Interviewer: The target is muconolactone delta-isomerase: MKDFVVTITTTIPDGTDPAEVDRRRAAEHERAKELAASGHLYRIWRPAGEKRSIGIWRGEDERDLRENVLGTLPLWPWMHAEIVELEAHPNDPVLNQW

The starting nanobody, numbered sequentially along its chain, is: QVQLQESGGGLVQAGGSLRLSCTASGRTSSVYIMGWFRQAPGKEREFVATVWLTVDLTDYADSVKGRFTISRDNAKNTVYLQMNSLKPEDTAVYYCAAFKGANIKSASDVDYWGQGTQVTVSS

Structure prediction before any mutation:
Amino acid sequence: MKDFVVTITTTIPDGTDPAEVDRRRAAEHERAKELAASGHLYRIWRPAGEKRSIGIWRGEDERDLRENVLGTLPLWPWMHAEIVELEAHPNDPVLNQW
Amino acid sequence: QVQLQESGGGLVQAGGSLRLSCTASGRTSSVYIMGWFRQAPGKEREFVATVWLTVDLTDYADSVKGRFTISRDNAKNTVYLQMNSLKPEDTAVYYCAAFKGANIKSASDVDYWGQGTQVTVSS
């Protein structure tokens, strides 16, 4: 699998029942656990003080990541994702055994 | 690549109940959501209910909330639609639907369809 930086902004439609939002967030949490267990979600953060997320995700390519990984998140219909494929950097501490 | 087989349709009196079943076969590992649409004569297919197969999330059309319950049995690759308090306006062909992703806005988002099963509710 390849590594990707994924930035996700979630926009909840106006007038959505708060209880429905809560149900979908709980389902999102459970789906994220499954995706972490399968190796597709490695880590995820929020920029400090912001509501969007930045994470390291894994898939075969960007299409696979959108369709078969991110596209299976309960909140996906409300999400916009920016995806950047990563490649090895010569100064990676892992590659340099630092 | 995914085949869907419905069963359980039939004729029932108003106020009665029916349970529809849909079994998926083939390459089902990419299916995350299953559900039901229905089509009355002269109308377009309309959303009825969906259930996520791996997480606890269901959705219903407003017209069926409180009367219909969707459920799943993952060991059998089967989803069920329990239809209670049936009304004549529930008369339609009910289609099983399967989705590869979470974008479920209309019938055009369905990746796989079943052949349909007739439900007729008499007065």

Designer: All structures and binding effects here are computed, not measured.

Interviewer: What does Thr54Ser/Asn103Ile do to the nanobody?

Designer: It ranks far worse, with no reliable pose. In the starting design, Thr54 in CDR2 hydrogen-bonds to the target's Glu34, and Asn103 in CDR3 grazes its Trp76 and Pro77. Serine retains a hydroxyl, so these contacts offer no clear explanation. The start remains the working design.

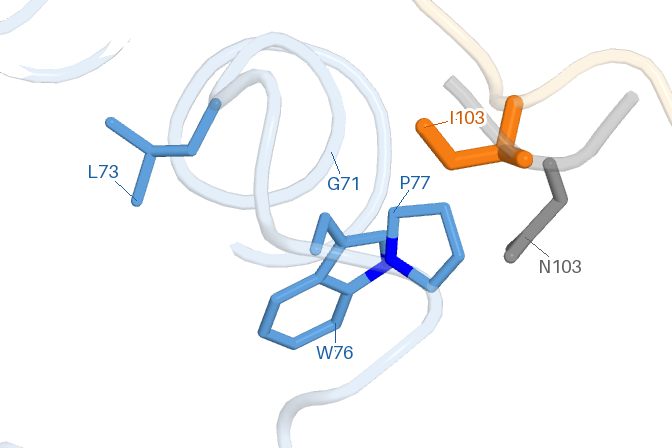
Asn103Ile near the target's Trp76 and Pro77, with the old side chain gray, the new one orange and target residues blue. In every panel, a dashed line is a polar contact in that particular model; the text goes by what most predictions agree on, which may be fewer bonds.

Interviewer: And Tyr32Lys/Gly101Met?

Designer: A large predicted gain, making this the working design. Tyr32 in CDR1 lies against the target's Arg31 and Thr72; lysine keeps the Thr72 contact but brings like charge near Arg31. Gly101 only brushes the target's Gly71, whereas methionine rests on both Gly71 and Glu67. That added packing may outweigh the repulsion and the binder's lost contact between Val55 and target Ala27, though neither edit is isolated.

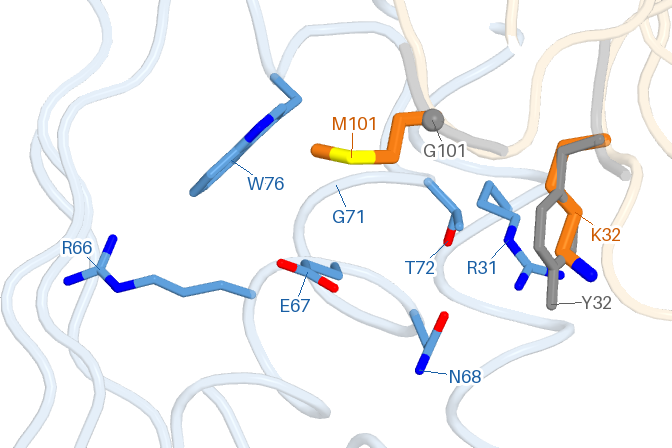
Tyr32Lys/Gly101Met with the target's Arg31, Glu67, Gly71 and Thr72.

Interviewer: How does Thr54His/Leu57Glu compare?

Designer: It is strongly disfavored by the calculation, and its placement is uncertain. Leu57 in CDR2 sits against the target's Arg23, Arg24 and Ala27. Glutamate might seem suited to arginines, but their long stems also offer nonpolar surface for leucine. Histidine, meanwhile, may not reproduce Thr54's hydrogen bond.

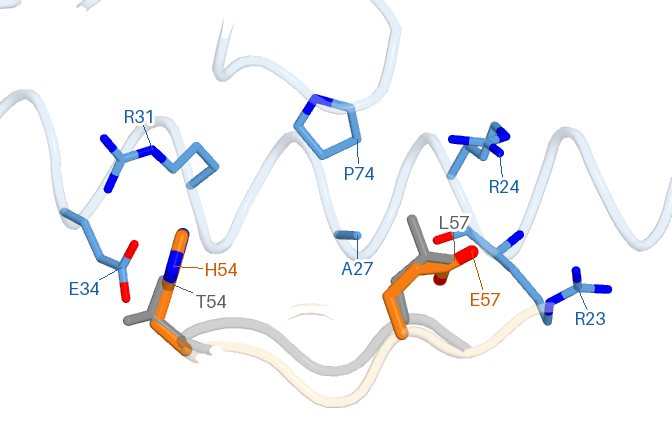
Thr54His/Leu57Glu laid onto the earlier pose, near the target's Arg23, Arg24 and Glu34.

Interviewer: What about Trp52Tyr/Met101Thr?

Designer: This mutant is much less likely to bind, by the model, and has no dependable pose. Trp52 in CDR2 covers the target's Thr72 and Pro74, while Met101 reaches its Glu67 and Gly71. Both replacements are smaller, which plausibly thins the packing.

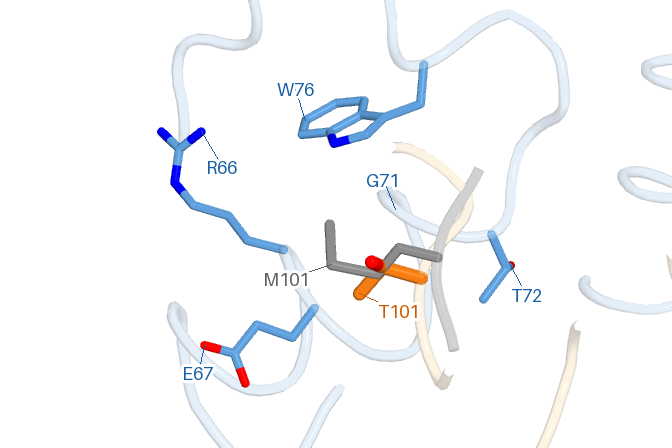
Met101Thr with the target's Glu67, Gly71 and Trp76.

Interviewer: Next, Val55Arg/Asp59Pro?

Designer: The pair is expected to hurt badly, leaving the pose unresolved. In CDR2, Val55 nestles against the target's Glu30 and Arg31, and Asp59 forms salt bridges with its Arg23 and Arg24. Proline cannot make those bridges, and arginine puts a long, charged chain where a compact one fits.

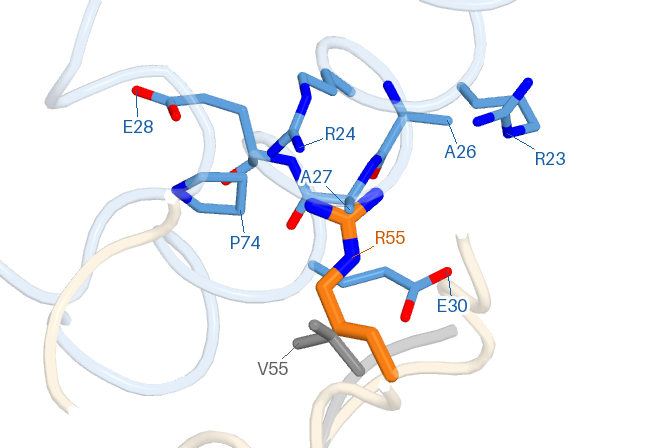
Val55Arg laid onto the earlier pose, near the target's Ala27 and Glu30.

Interviewer: Where does Asp56Tyr/Asp109Lys land?

Designer: It ranks better and becomes the working design. Asp56 in CDR2 has a backbone hydrogen bond to the target's Glu30; tyrosine instead just skims its Ala27. Position 109 in CDR3 makes no lasting target contact either way. Removing an acid near Glu30 could help, but the contacts do not really explain the gain.

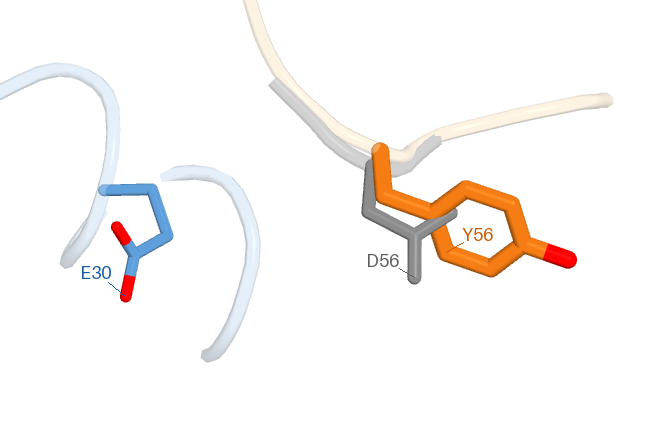
Asp56Tyr beside the target's Glu30.

Interviewer: What happens with Leu57Ile/Asp59Asn?

Designer: A large predicted loss, without a trustworthy pose. Isoleucine branches closer to the backbone than leucine and may fit the target's Arg23, Arg24 and Ala27 poorly. Asparagine keeps aspartate's shape but lacks the charge that pairs with those arginines.

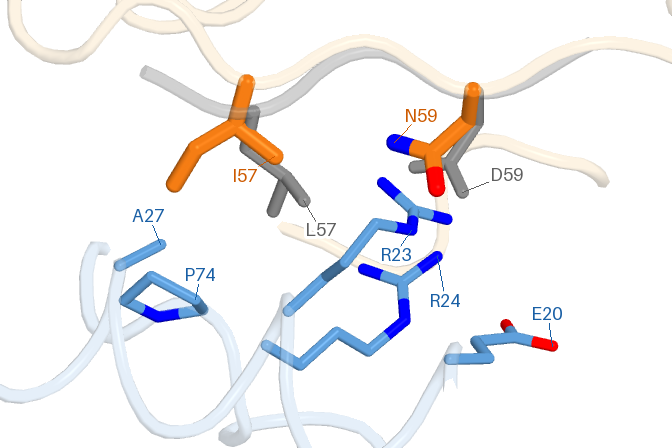
Leu57Ile/Asp59Asn laid onto the earlier pose, near the target's Arg23, Arg24 and Ala27.

Interviewer: And Leu57Ala/Asp59Asn?

Designer: This also ranks far worse, with no settled pose. Alanine removes most of the side chain lying on the target's helix. Since both mutants contain Asp59Asn, the lost salt bridges could account for both, but the edits at 57 could too.

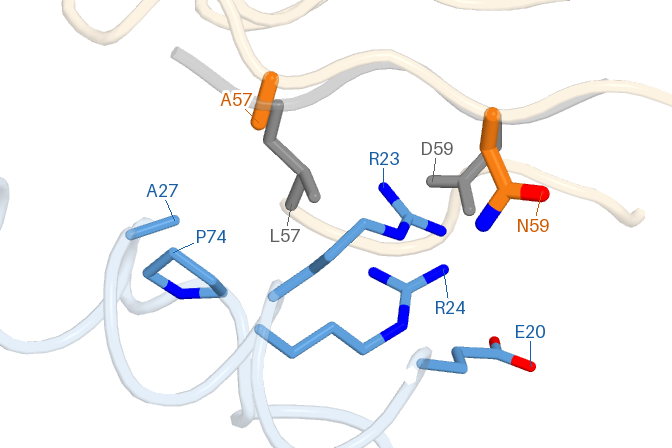
Leu57Ala/Asp59Asn laid onto the earlier pose, near the target's Arg23, Arg24 and Ala27.

Interviewer: How about Asp59Tyr/Ala102Tyr?

Designer: The calculation heavily disfavors it and cannot place it reliably. Ala102 in CDR3 makes a backbone-to-backbone hydrogen bond with the target's Gly71 and tucks against its Pro74 and Pro77. A ring may not fit so close an approach, and tyrosine at 59 gives up the negative charge.

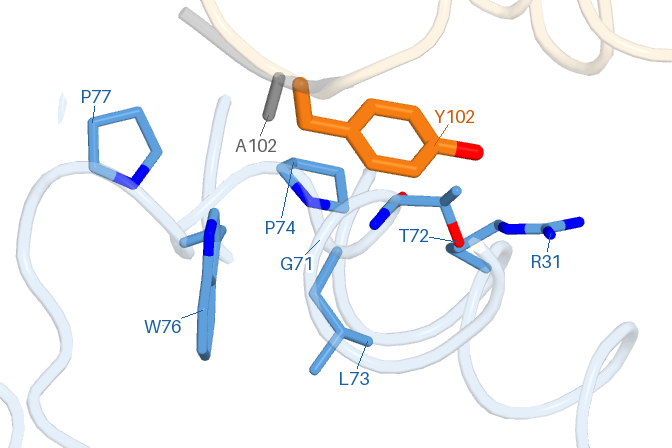
Ala102Tyr laid onto the earlier pose, near the target's Gly71, Pro74 and Pro77.

Interviewer: What comes of Val55Ala/Ile104Leu?

Designer: By the model, it is far less likely to bind, and no convincing pose emerges. Alanine offers less surface to the target's Glu30 and Arg31. Ile104 in CDR3 leans on the target's Pro77, where leucine would alter the shape. Either could spoil a close fit.

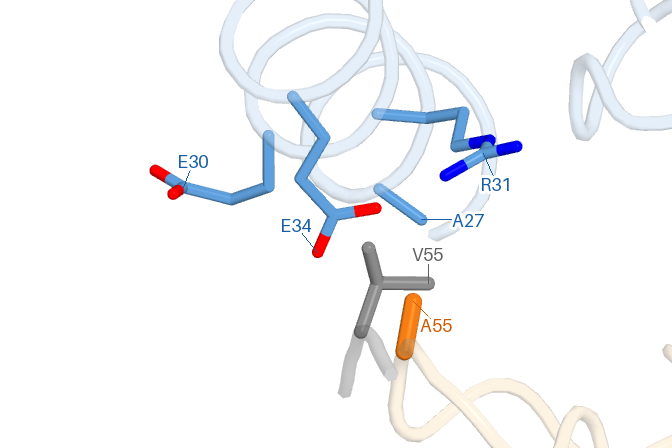
Val55Ala with the target's Glu30 and Arg31.

Interviewer: And Thr54Asp/Asp59Trp?

Designer: The predicted loss is large and the pose uncertain. Aspartate at 54 would face the target's Glu34, replacing a hydrogen-bond donor with a like charge. Tryptophan at 59 adds bulk and cannot form salt bridges to the target's arginines.

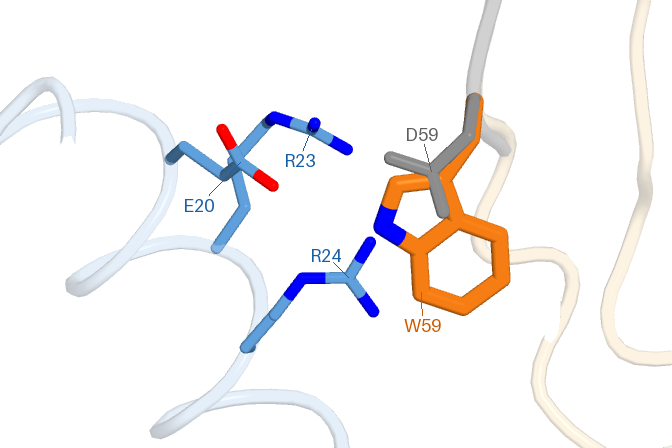
Asp59Trp laid onto the earlier pose, near the target's Glu20, Arg23 and Arg24.

Interviewer: What does Met101Thr/Ala102Met do?

Designer: It is expected to hurt greatly, with no secure placement. Threonine probably lacks methionine's reach toward the target's Glu67, while methionine at 102 may crowd the backbone pairing with its Gly71.

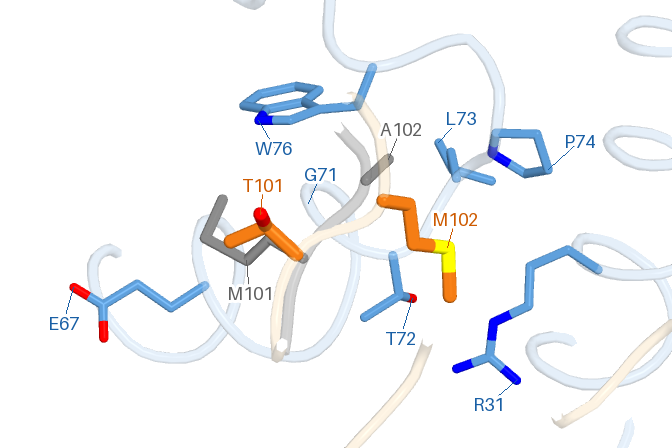
Met101Thr/Ala102Met laid onto the earlier pose, near the target's Glu67, Gly71 and Pro74.

Interviewer: What about Thr54Ser/Asn103Ile on the present working design?

Designer: Here it is favored by the calculation and is carried forward. Ser54 keeps the hydrogen bond to the target's Glu34, and Ile103, like asparagine, only grazes its Pro77. The differences lie next door: the binder's Ile104 gains packing against target Arg24 and Trp78, though its Lys105 comes near the like-charged Arg24. CDR3 may settle differently. The same pair ranks far worse on the starting design, so its effect depends on the surrounding sequence.

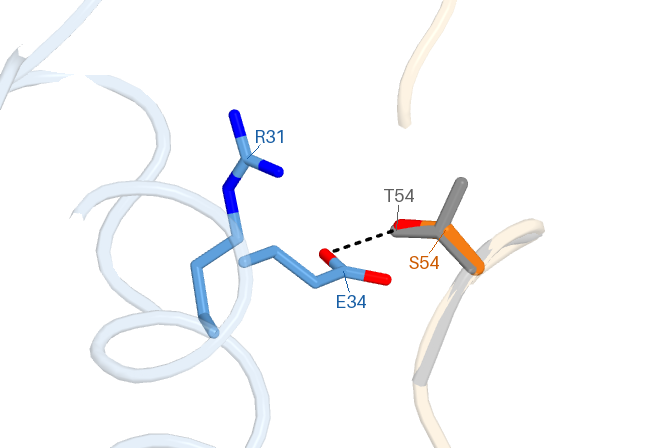
Thr54Ser with the target's Arg31 and Glu34.

Interviewer: How does Val55Leu/Asp59His fare?

Designer: It ranks much worse, and the pose is doubtful. Leucine may be too long for valine's place against the target's Glu30 and Arg31. Histidine offers no negative charge to its Arg23 and Arg24.

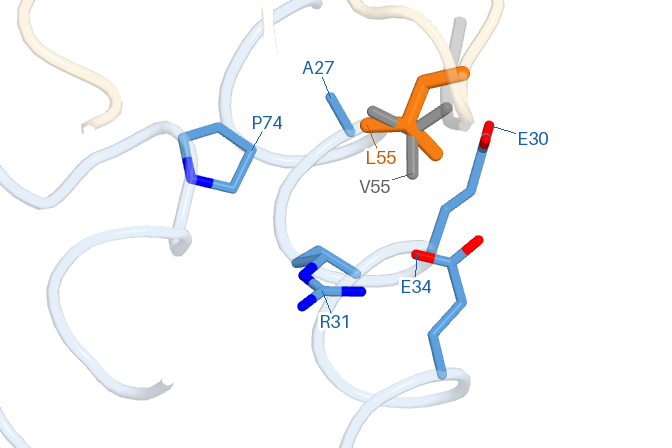
Val55Leu laid onto the earlier pose, near the target's Glu30 and Arg31.

Interviewer: And Trp52Gln/Leu57Phe?

Designer: A steep predicted loss, with no reliable pose. Glutamine removes the broad ring lying on the target's Thr72 and Pro74. Phenylalanine stays nonpolar, but may be too bulky beside the target's Ala27 and neighboring arginines.

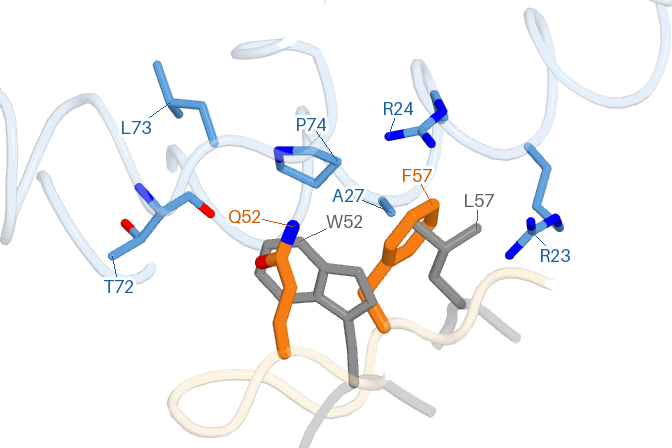
Trp52Gln/Leu57Phe with the target's Arg24, Ala27, Thr72 and Pro74.

Interviewer: What about Thr58Trp/Asp59Met?

Designer: The model makes it much less likely to bind and leaves its placement unclear. Thr58 in CDR2 has a backbone hydrogen bond to the target's Arg23, which tryptophan could disturb indirectly. Methionine at 59 would ease repulsion from the target's Glu20, but forfeits the salt bridges.

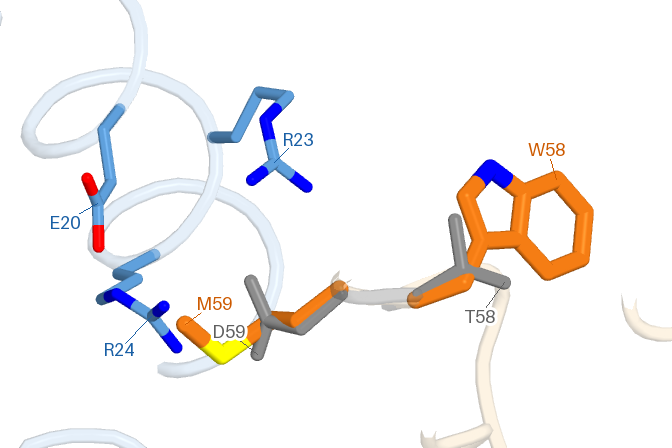
Thr58Trp/Asp59Met laid onto the earlier pose, near the target's Glu20, Arg23 and Arg24.

Interviewer: And Leu57Asp/Ile104Glu?

Designer: It is sharply disfavored by the calculation, with no dependable pose. Leu57 rests on the target's Arg23, Arg24 and Ala27, and Ile104 on its Arg24, Pro77 and Trp78. Acids could attract the arginines, but probably cannot replace that nonpolar packing.

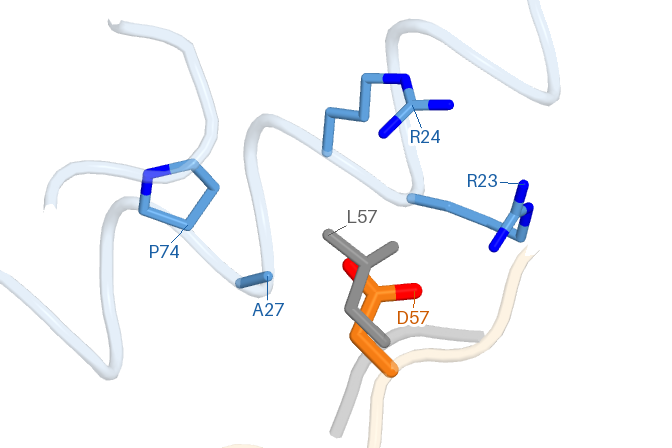
Leu57Asp laid onto the earlier pose, near the target's Arg23, Arg24 and Ala27.

Interviewer: Which design is best overall?

Designer: The one carrying Tyr32Lys/Thr54Ser/Asp56Tyr/Gly101Met/Asn103Ile/Asp109Lys. It ranks far better than the start and has a confidently predicted interface.

Its sequence is: QVQLQESGGGLVQAGGSLRLSCTASGRTSSVKIMGWFRQAPGKEREFVATVWLSVYLTDYADSVKGRFTISRDNAKNTVYLQMNSLKPEDTAVYYCAAFKMAIIKSASKVDYWGQGTQVTVSS

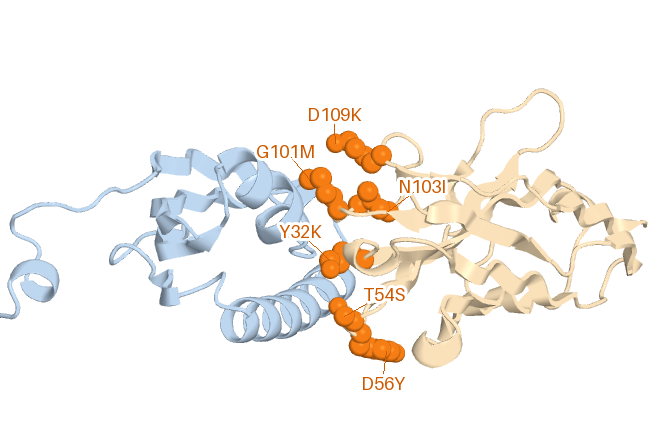
The final complex, with the target pale blue, the binder pale orange and side chains that differ from the start as orange spheres.

Interviewer: What does this target want from a binder?

Designer: Every mutant changes two positions, so individual preferences are inferences. In CDR2, the predictions favor aspartate at 59 for the target's Arg23 and Arg24, and a small hydroxyl side chain at 54 for its Glu34. They also favor closely fitted packing from the binder's Trp52, Val55 and Leu57, with Thr58 supplying a backbone hydrogen bond.

In CDR3, they favor a long methionine at 101, contacting the target's Glu67, Gly71 and Trp76, and a small alanine at 102, where the backbones pair. Isoleucine at 104 suits the patch formed by the target's Arg24, Pro77 and Trp78. The binder's Lys32 and Lys105 appear tolerated despite nearby target arginines.

The predictions argue against losing the charge at 59, enlarging 102, shortening 101, or resizing the packing residues at 52, 55 and 57. They also disfavor trading the nonpolar side chains at 57 and 104 for acids, even with arginines close by.